Engineer: The target is a Tox-REase-7 domain-containing protein from Actinomycetes: MAGVRAAGTTGESLAGIVKNTTRIPSASGKAAYRIPDELNSSVLGEVKNVGSLGYSSQIRDFHTYAVTNDLEFVLYVRPSTVFRGQLAQLEKYGGVTRVDVPGL

The starting nanobody is: QVKLQESGGGLVQPGGSLRLSCASSVPISSFRFMGWYRQAPGKQRELVAGIGSDGGTGYADSVKGRFTISRDDAKNTVFLQMNSLTTEDTAVYYCNAYYRRGGKIKYYWGQGTQVTVSS

Predicted structure:
């Protein structure tokens, strides 16, 4: 069991991103709003410290916002994280940018 | 200027079929990916089907086995064949495509076409 991660703020530091506090609408309606970990004029980014990741309502909300606002959608994940389903397809064709973060 | 134009929406009974088309003003070989999104009133816009530049396809679980995405590069068109429709498929369907230019991703949307599944 290597790389058990501490709190989410540690993930942002390891990913090298400046933490965002700006809210975006939850298009899925599954939340009142979402707060992506990274949001600037070019990028919507999110740190996901998980072994497996699919196209959940949260990921869909982030992806949809990025596409409608001409942003790069970036996921910072473990090198070992497995993308599934539509998320794997999007990564294959460049619709999401995967960044592997050692130590997550 | 890149333009995407959807067609083929309409009113259909449950169990019926429709075929949507998304015509592009530029060669579709220029895009890395083309996809169909849908949005019901008050609901999220969701990616339901996508097709990559190499012809690889993917589908949302809710439509897998019923919808088929395909492309015809000679016609600059992507299609969505929708079979076994239910009222839950009622939505505006949007075509989306993207490529990269100068290292930056650029997205294009069509205007949408209404699909209504009702008795």
């Amino acid at each position: 069991m290597a790389g058990v991660r501490a709190a989410g703020t540690t993930g942002e530091s390891l990913a090298g991103i400046v933490k965002n506090t700006t809210r975006i609408p939850s298009a899925s309606g599954k939340a009142a709003y979402r707060i992506p970990d990274e949001l600037n004029s070019s990028v919507l980014g999110e740190v996901k410290n998980v072994g497996s990741l699919g196209y959940s309502s949260q990921i869909r909300d982030f992806h949809t916002y990025a596409v409608t606002n001409d942003l790069e959608f970036v996921l910072y994940v473990r090198p070992s994280t497995v993308f599934r389903g539509q998320l794997a397809q999007l990564e294959k064709y460049g619709g999401v940018t995967r960044v592997d973060v050692p130590g997550l | 200027q890149v333009k995407l134009q959807e067609s083929g929406g309409g009113l259909v009974q449950p169990g019926g079929s429709l075929r949507l088309s998304c015509a592009s003003s530029v060669p579709i070989s220029s895009f890395r990916f083309m996809g169909w999104y849908r949005q019901a009133p008050g609901k999220q816009r969701e990616l339901v089907a996508g097709i990559g530049s190499d012809g690889g396809t993917g589908y949302a679980d809710s439509v897998k086995g019923r919808f088929t995405i395909s492309r015809d590069d000679a016609k600059n068109t992507v299609f969505l064949q929708m079979n076994s429709l239910t009222t839950e498929d009622t939505a505006v369907y949007y075509c989306n495509a993207y490529y990269r230019r100068g290292g930056k991703i650029k997205y294009y949307w069509g205007q949408g076409t209404q699909v209504t599944v009702s008795s």

Analyst: All structures and binding effects here come from computation, not measurement.

Engineer: Numbering each chain sequentially, take the nanobody mutations Ser30→Thr + Gly56→Asp. Ser30 in CDR1 has no stable contact, and Gly56 in CDR2 grazes the target's Gln89 and Tyr93. What's the predicted effect on binding?

Analyst: Positive, and this variant becomes the reference. Asp56 forms a salt bridge with target Lys92 and a backbone hydrogen bond to Gln89. Thr30 still makes no lasting contact, so the charge pairing is the likelier cause, though neither mutation appears alone.

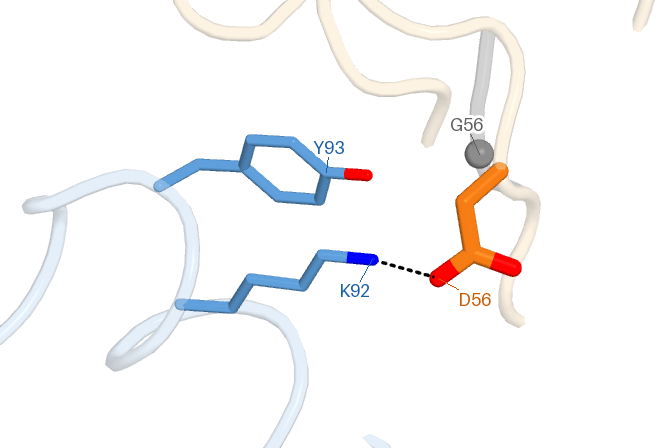
Gly56→Asp beside target Lys92 and Tyr93, with the old side chain gray, the new one orange and target residues blue. In every panel, a dashed line is a polar contact in that particular model; the text goes by what most predictions agree on, which may be fewer bonds.

Engineer: Ile105→Val, in CDR3. The isoleucine brushes target Leu71, Glu72, Gly94 and Gly95. Is predicted binding increased, decreased or unchanged?

Analyst: Decreased, so the reference stays. Valine rests against Glu72, but being a carbon shorter, it may fill this spot less well.

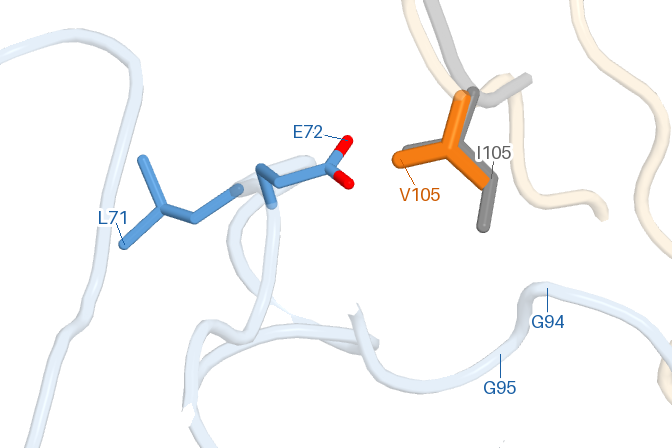
Ile105→Val with target Leu71, Glu72, Gly94 and Gly95.

Engineer: Gly50→Ala + Tyr107→Phe. In CDR2, Gly50's backbone hydrogen-bonds to target Gln89. In CDR3, Tyr107 lies against target Val67 and Asp70 and hydrogen-bonds to the Leu71 backbone. Is this variant predicted to out-bind the reference?

Analyst: No, it falls far short, with no reliable binding pose. Alanine could crowd a close backbone approach, and phenylalanine lacks tyrosine's hydroxyl. Either could be responsible.

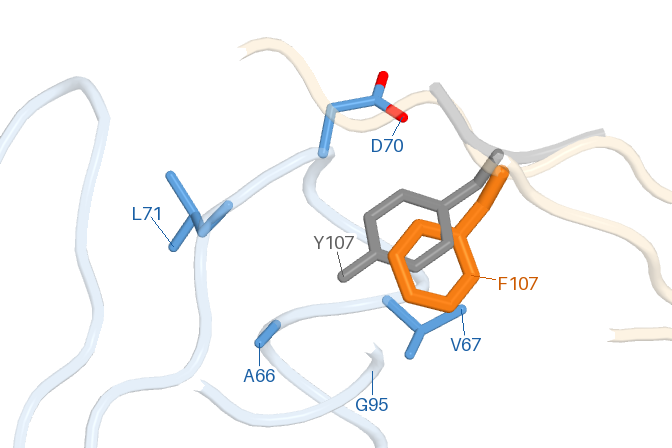
Tyr107→Phe, laid onto the reference pose, near target Val67, Asp70 and Leu71.

Engineer: Gly58→Ser, where CDR2 just reaches target Gln89. What's the expected effect on binding?

Analyst: About neutral, so it isn't kept. Serine sits against Gln89 and hydrogen-bonds to it, but an exposed hydrogen bond may only replace one with water.

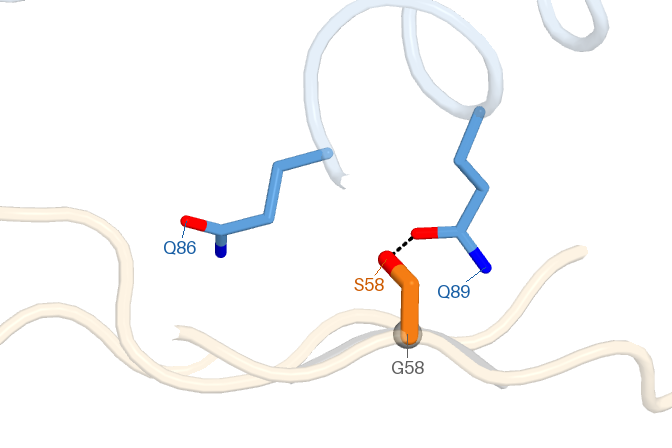
Gly58→Ser with target Gln86 and Gln89.

Engineer: Tyr107→Trp changes only the ring that meets target Val67, Asp70 and Leu71. How would you classify the modelled binding?

Analyst: Sharply decreased, and no convincing complex emerges. Tryptophan is bulkier and places its hydrogen-bond donor differently, which suggests that being aromatic is not enough here.

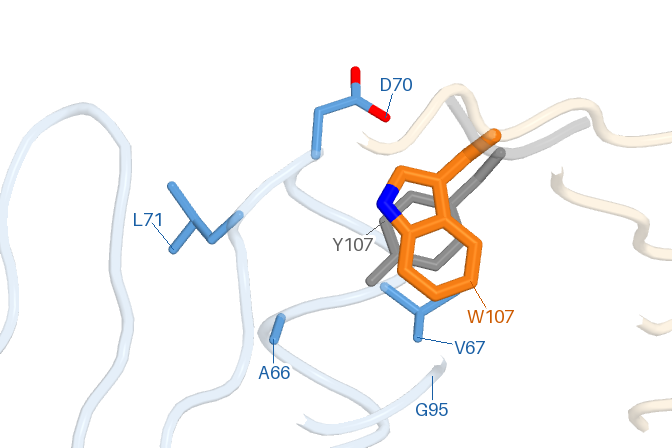
Tyr107→Trp among target Ala66, Val67, Asp70, Leu71 and Gly95.

Engineer: Gly50→Ser + Arg100→Gln. Gly50 has that backbone bond to target Gln89. Arg100 in CDR3 forms a salt bridge with target Glu72 and hydrogen-bonds to Thr97 and the Gly94 backbone. Can this beat the reference?

Analyst: No, it is predicted to bind far worse. Ser50 hydrogen-bonds to Gln89, but neutral Gln100 only skims Gly94. The nanobody's Phe33 also loses target Gln89, and its Leu47 loses Gln86 and Leu90. The missing charge pair plausibly matters, but Ser50 may also displace its neighbours.

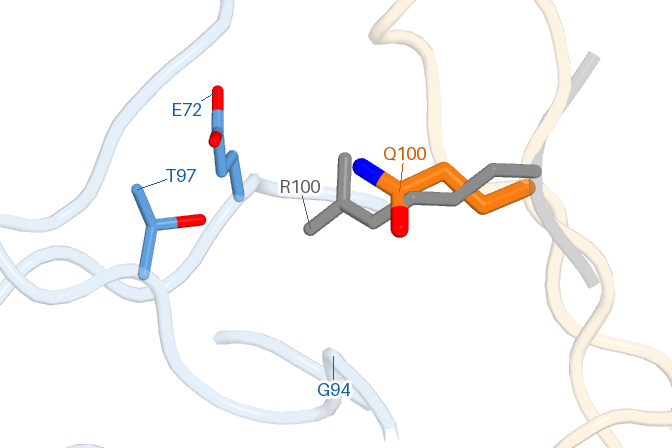
Arg100→Gln with target Glu72, Gly94 and Thr97.

Engineer: Thr57→Ala + Tyr98→Arg. Thr57 in CDR2 lightly touches target Gln89. Tyr98 in CDR3 covers target Tyr93, Gly94 and Gly95, hydrogen-bonding to the backbones of Tyr93 and Gly95. What's the predicted effect?

Analyst: Strongly negative, without a dependable pose. A long, charged arginine may suit that uncharged patch poorly, though Ala57 could share the blame.

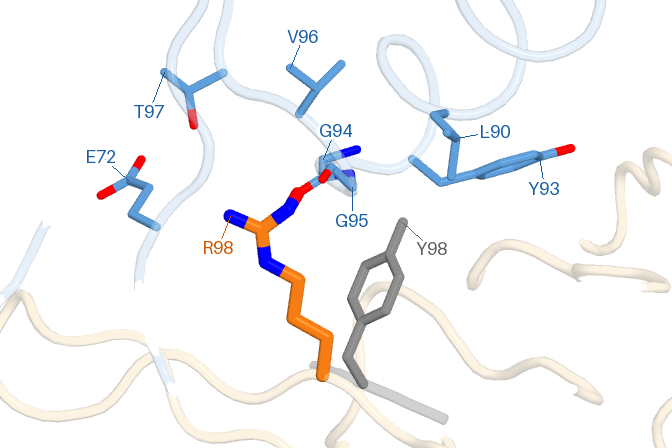
Tyr98→Arg near target Leu90, Tyr93, Gly94 and Gly95.

Engineer: Tyr107→Asp, again at the contact with target Val67, Asp70 and Leu71. Does computed binding rise, fall or hold?

Analyst: It falls steeply, and the nanobody has no clear placement. Aspartate probably leaves Val67 uncovered while bringing a negative charge close to Asp70.

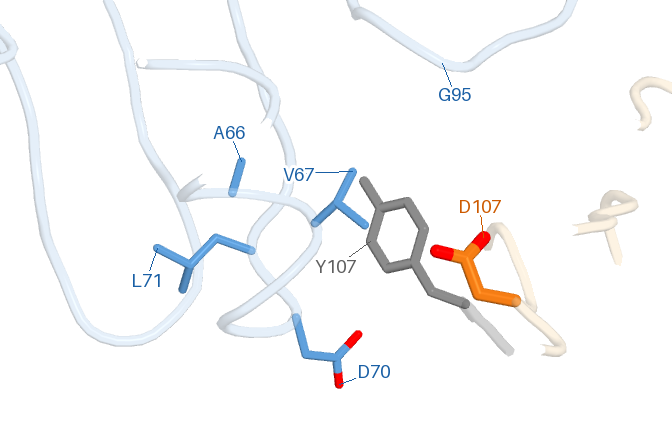
Tyr107→Asp near target Val67, Asp70 and Leu71.

Engineer: Tyr59→Phe + Ile105→Lys. Tyr59 in CDR2 grazes target Gln86, and Ile105 has its light contacts around target Glu72 and Gly94. Is this expected to out-bind the reference?

Analyst: No, it trails by a wide margin. Phe59 still grazes Gln86, while Lys105 gains a salt bridge with Glu72 and hydrogen bonds to the Gly94 and Gly95 backbones. The nanobody's Asp56 also settles against target Tyr93. However, its Arg100 and Tyr107 lose their bonds to the target backbone. Lysine may compete with Arg100 for the same partners, although Phe59's part is unresolved.

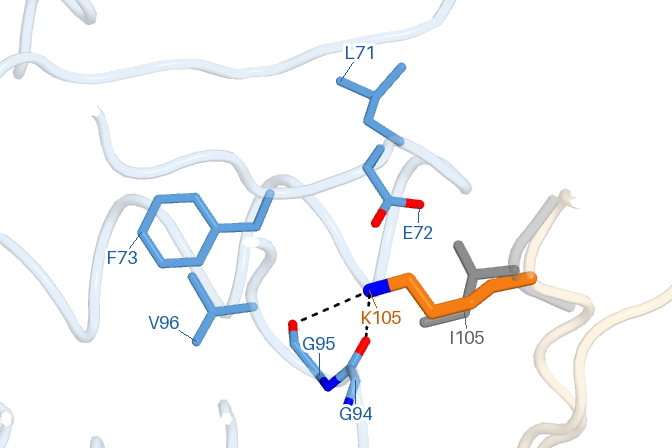
Ile105→Lys with target Leu71, Glu72, Gly94 and Gly95.

Engineer: Arg32→Tyr + Gly58→Thr. Arg32 in CDR1 leans on target Tyr93, and Gly58 just reaches Gln89. What's the modelled effect?

Analyst: Neutral, roughly, so the reference stands. Tyr32 keeps the Tyr93 contact, and Thr58 meets Gln86 and hydrogen-bonds to Gln89. The nanobody's Arg45 and Thr57 pick up target Thr68 and Gln89, respectively, but its Phe33 loses Gln89 and Leu90, and Leu47 loses its bond to Gln86. Gains and losses seem to cancel.

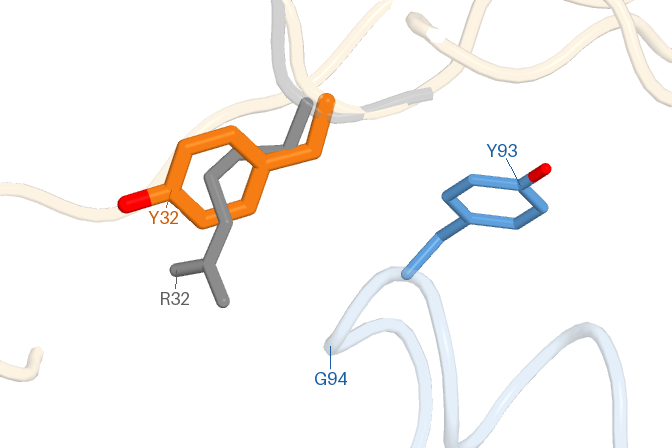
Arg32→Tyr with target Tyr93 and Gly94.

Engineer: Arg32→Lys + Tyr107→Glu, replacing the residues against target Tyr93 and against Val67, Asp70 and Leu71. Is predicted binding increased, decreased or unchanged?

Analyst: Greatly decreased, with no trustworthy pose. Lysine preserves the charge at 32, whereas glutamate puts an acid near Asp70. That echoes the aspartate result and makes Glu107 the likelier culprit, without isolating it.

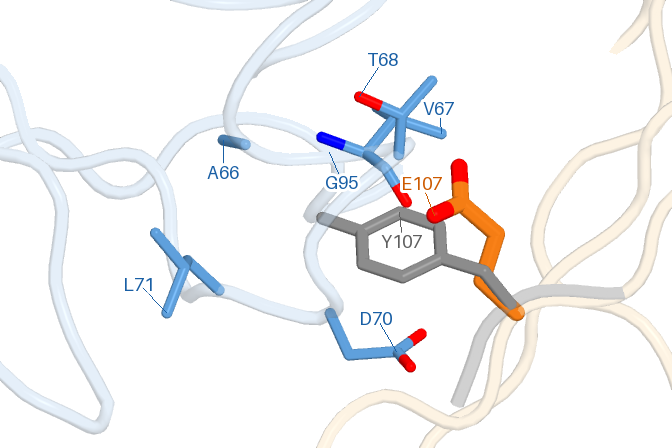
Tyr107→Glu, laid onto the reference pose, near target Val67, Asp70 and Leu71.

Engineer: Thr57→Ala + Asn96→Arg. Thr57 skims target Gln89, and Asn96 in CDR3 skims Val67. Can this variant outdo the reference?

Analyst: No, it is computed to be much weaker, and its position on the target is uncertain. Arginine may be too large and polar beside Val67. But both variants carrying Ala57 fare badly, so that mutation remains a suspect.

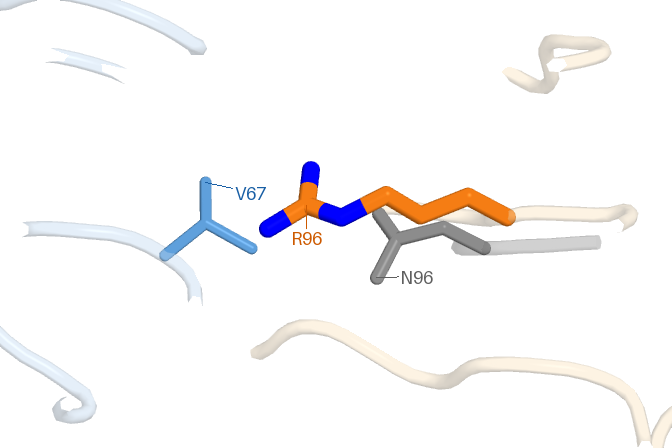
Asn96→Arg beside target Val67.

Engineer: Gly52→Asp, in CDR2, where the glycine makes faint contact with target Tyr93. What's the predicted effect?

Analyst: Very negative, and no credible pose remains. So slight a contact doesn't explain that. Perhaps there is no room for a side chain, or the loop needs glycine's flexibility.

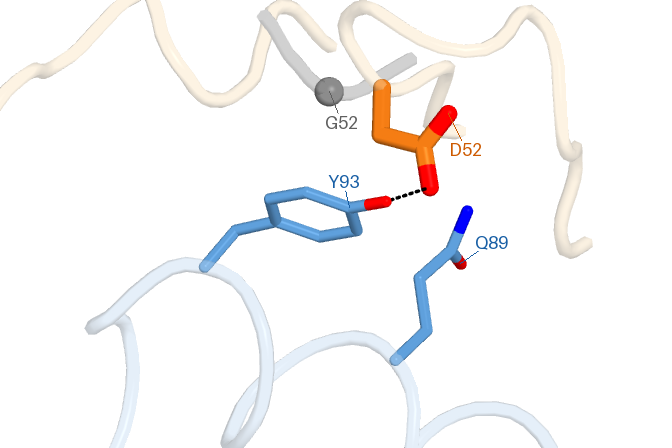
Gly52→Asp with target Gln89 and Tyr93.

Engineer: Gly58→Pro + Tyr107→His, changing the light touch on target Gln89 and the ring against Val67, Asp70 and Leu71. How do you classify the expected binding?

Analyst: Much decreased, with no well-defined complex. Proline may distort the backbone where serine is tolerated, and histidine is shorter and more polar than tyrosine. Their effects can't be separated.

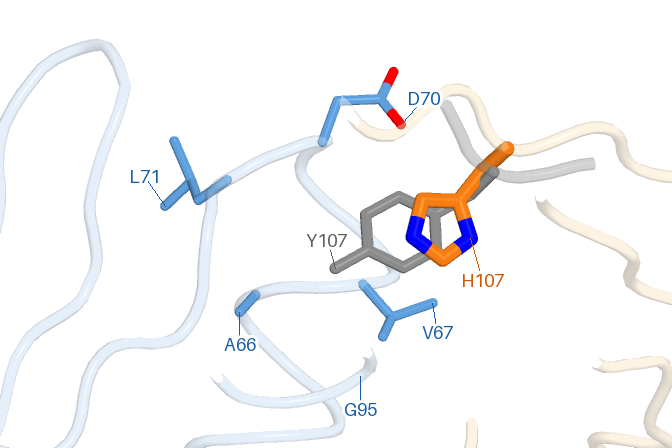
Tyr107→His near target Val67, Asp70 and Leu71.

Engineer: Gly52→Arg + Tyr98→Ser. Gly52 brushes target Tyr93, and Tyr98 covers Tyr93 through Gly95. Is this predicted to out-bind the reference?

Analyst: No, it falls far behind and has no settled pose. Since aspartate alone is so costly at 52, arginine there might suffice to explain it. Serine may also be too small to cover the target's glycines.

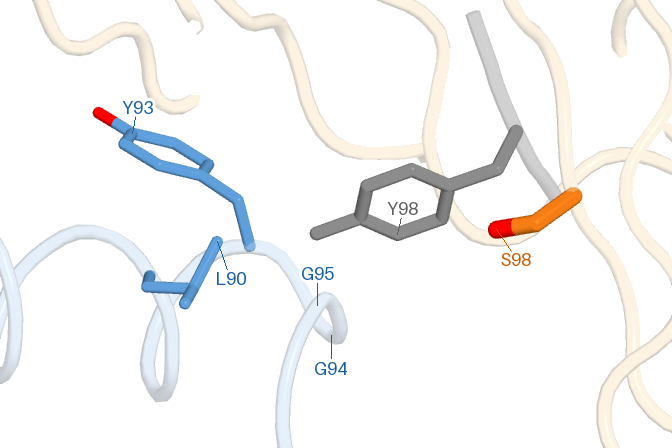
Gly52→Arg's partner mutation, Tyr98→Ser, near target Leu90, Tyr93, Gly94 and Gly95.

Engineer: Tyr98→Leu replaces the ring that lies over target Tyr93 through Gly95 and hydrogen-bonds to that backbone. What's the computed effect?

Analyst: Positive, making this the new reference. Leucine gives up those hydrogen bonds and rests against Gly94. The nanobody's Asp56 now contacts target Tyr93, and its Lys106 forms a salt bridge with Asp70. Tyr107 trades its packing against Asp70 and its bond to Leu71 for a backbone hydrogen bond to Asp70. A compact nonpolar side chain may let the surrounding loops seat better.

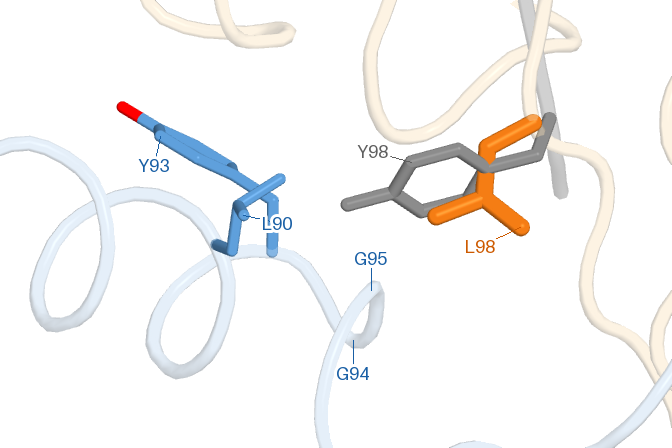
Tyr98→Leu with target Leu90, Tyr93, Gly94 and Gly95.

Engineer: Which design is best overall?

Analyst: The one carrying Ser30→Thr + Gly56→Asp + Tyr98→Leu. It is predicted to bind far better than the start, with moderate confidence in its interface. Its sequence is: QVKLQESGGGLVQPGGSLRLSCASSVPISTFRFMGWYRQAPGKQRELVAGIGSDGDTGYADSVKGRFTISRDDAKNTVFLQMNSLTTEDTAVYYCNALYRRGGKIKYYWGQGTQVTVSS

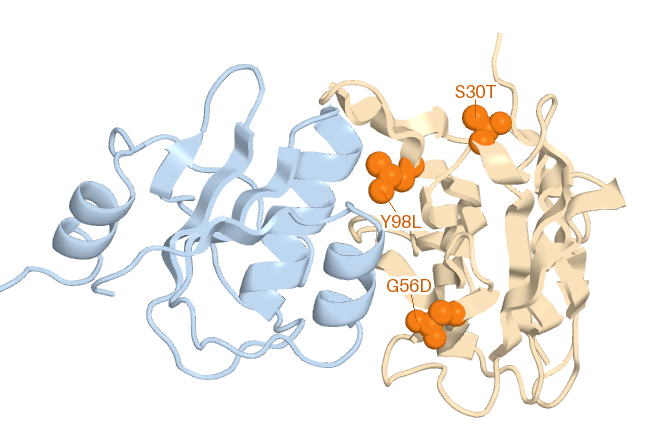
The whole final complex, with the target pale blue, the nanobody pale orange and side chains that differ from the start as orange spheres.

Engineer: What does this target want from a binder?

Analyst: The predictions favor nonpolar cover flanked by matched charges. The nanobody's Phe33 and Leu47 cover target Leu90, with Phe33 also reaching Tyr93. Its Leu98 sits on Gly94, and Tyr107 and Trp109 meet Val67. Around these, the nanobody's Glu46, Asp54, Arg100 and Lys106 pair with target Arg60, Lys92, Glu72 and Asp70, respectively. The backbones of Gly50 and Asp56 hydrogen-bond to target Gln89. Asp56's salt bridge is absent from the final model, so its value may not rest on charge alone.

On the nanobody, the predictions favor keeping tyrosine at 107, glycine at 52 and isoleucine at 105, with leucine at 98. Less certainly, since the evidence comes from paired mutations, they favor retaining Gly50 and Arg100. They argue against acids or extra bulk at 107, and probably against a lysine crowding Arg100. Extra hydrogen bonds from position 58 bring no clear predicted gain.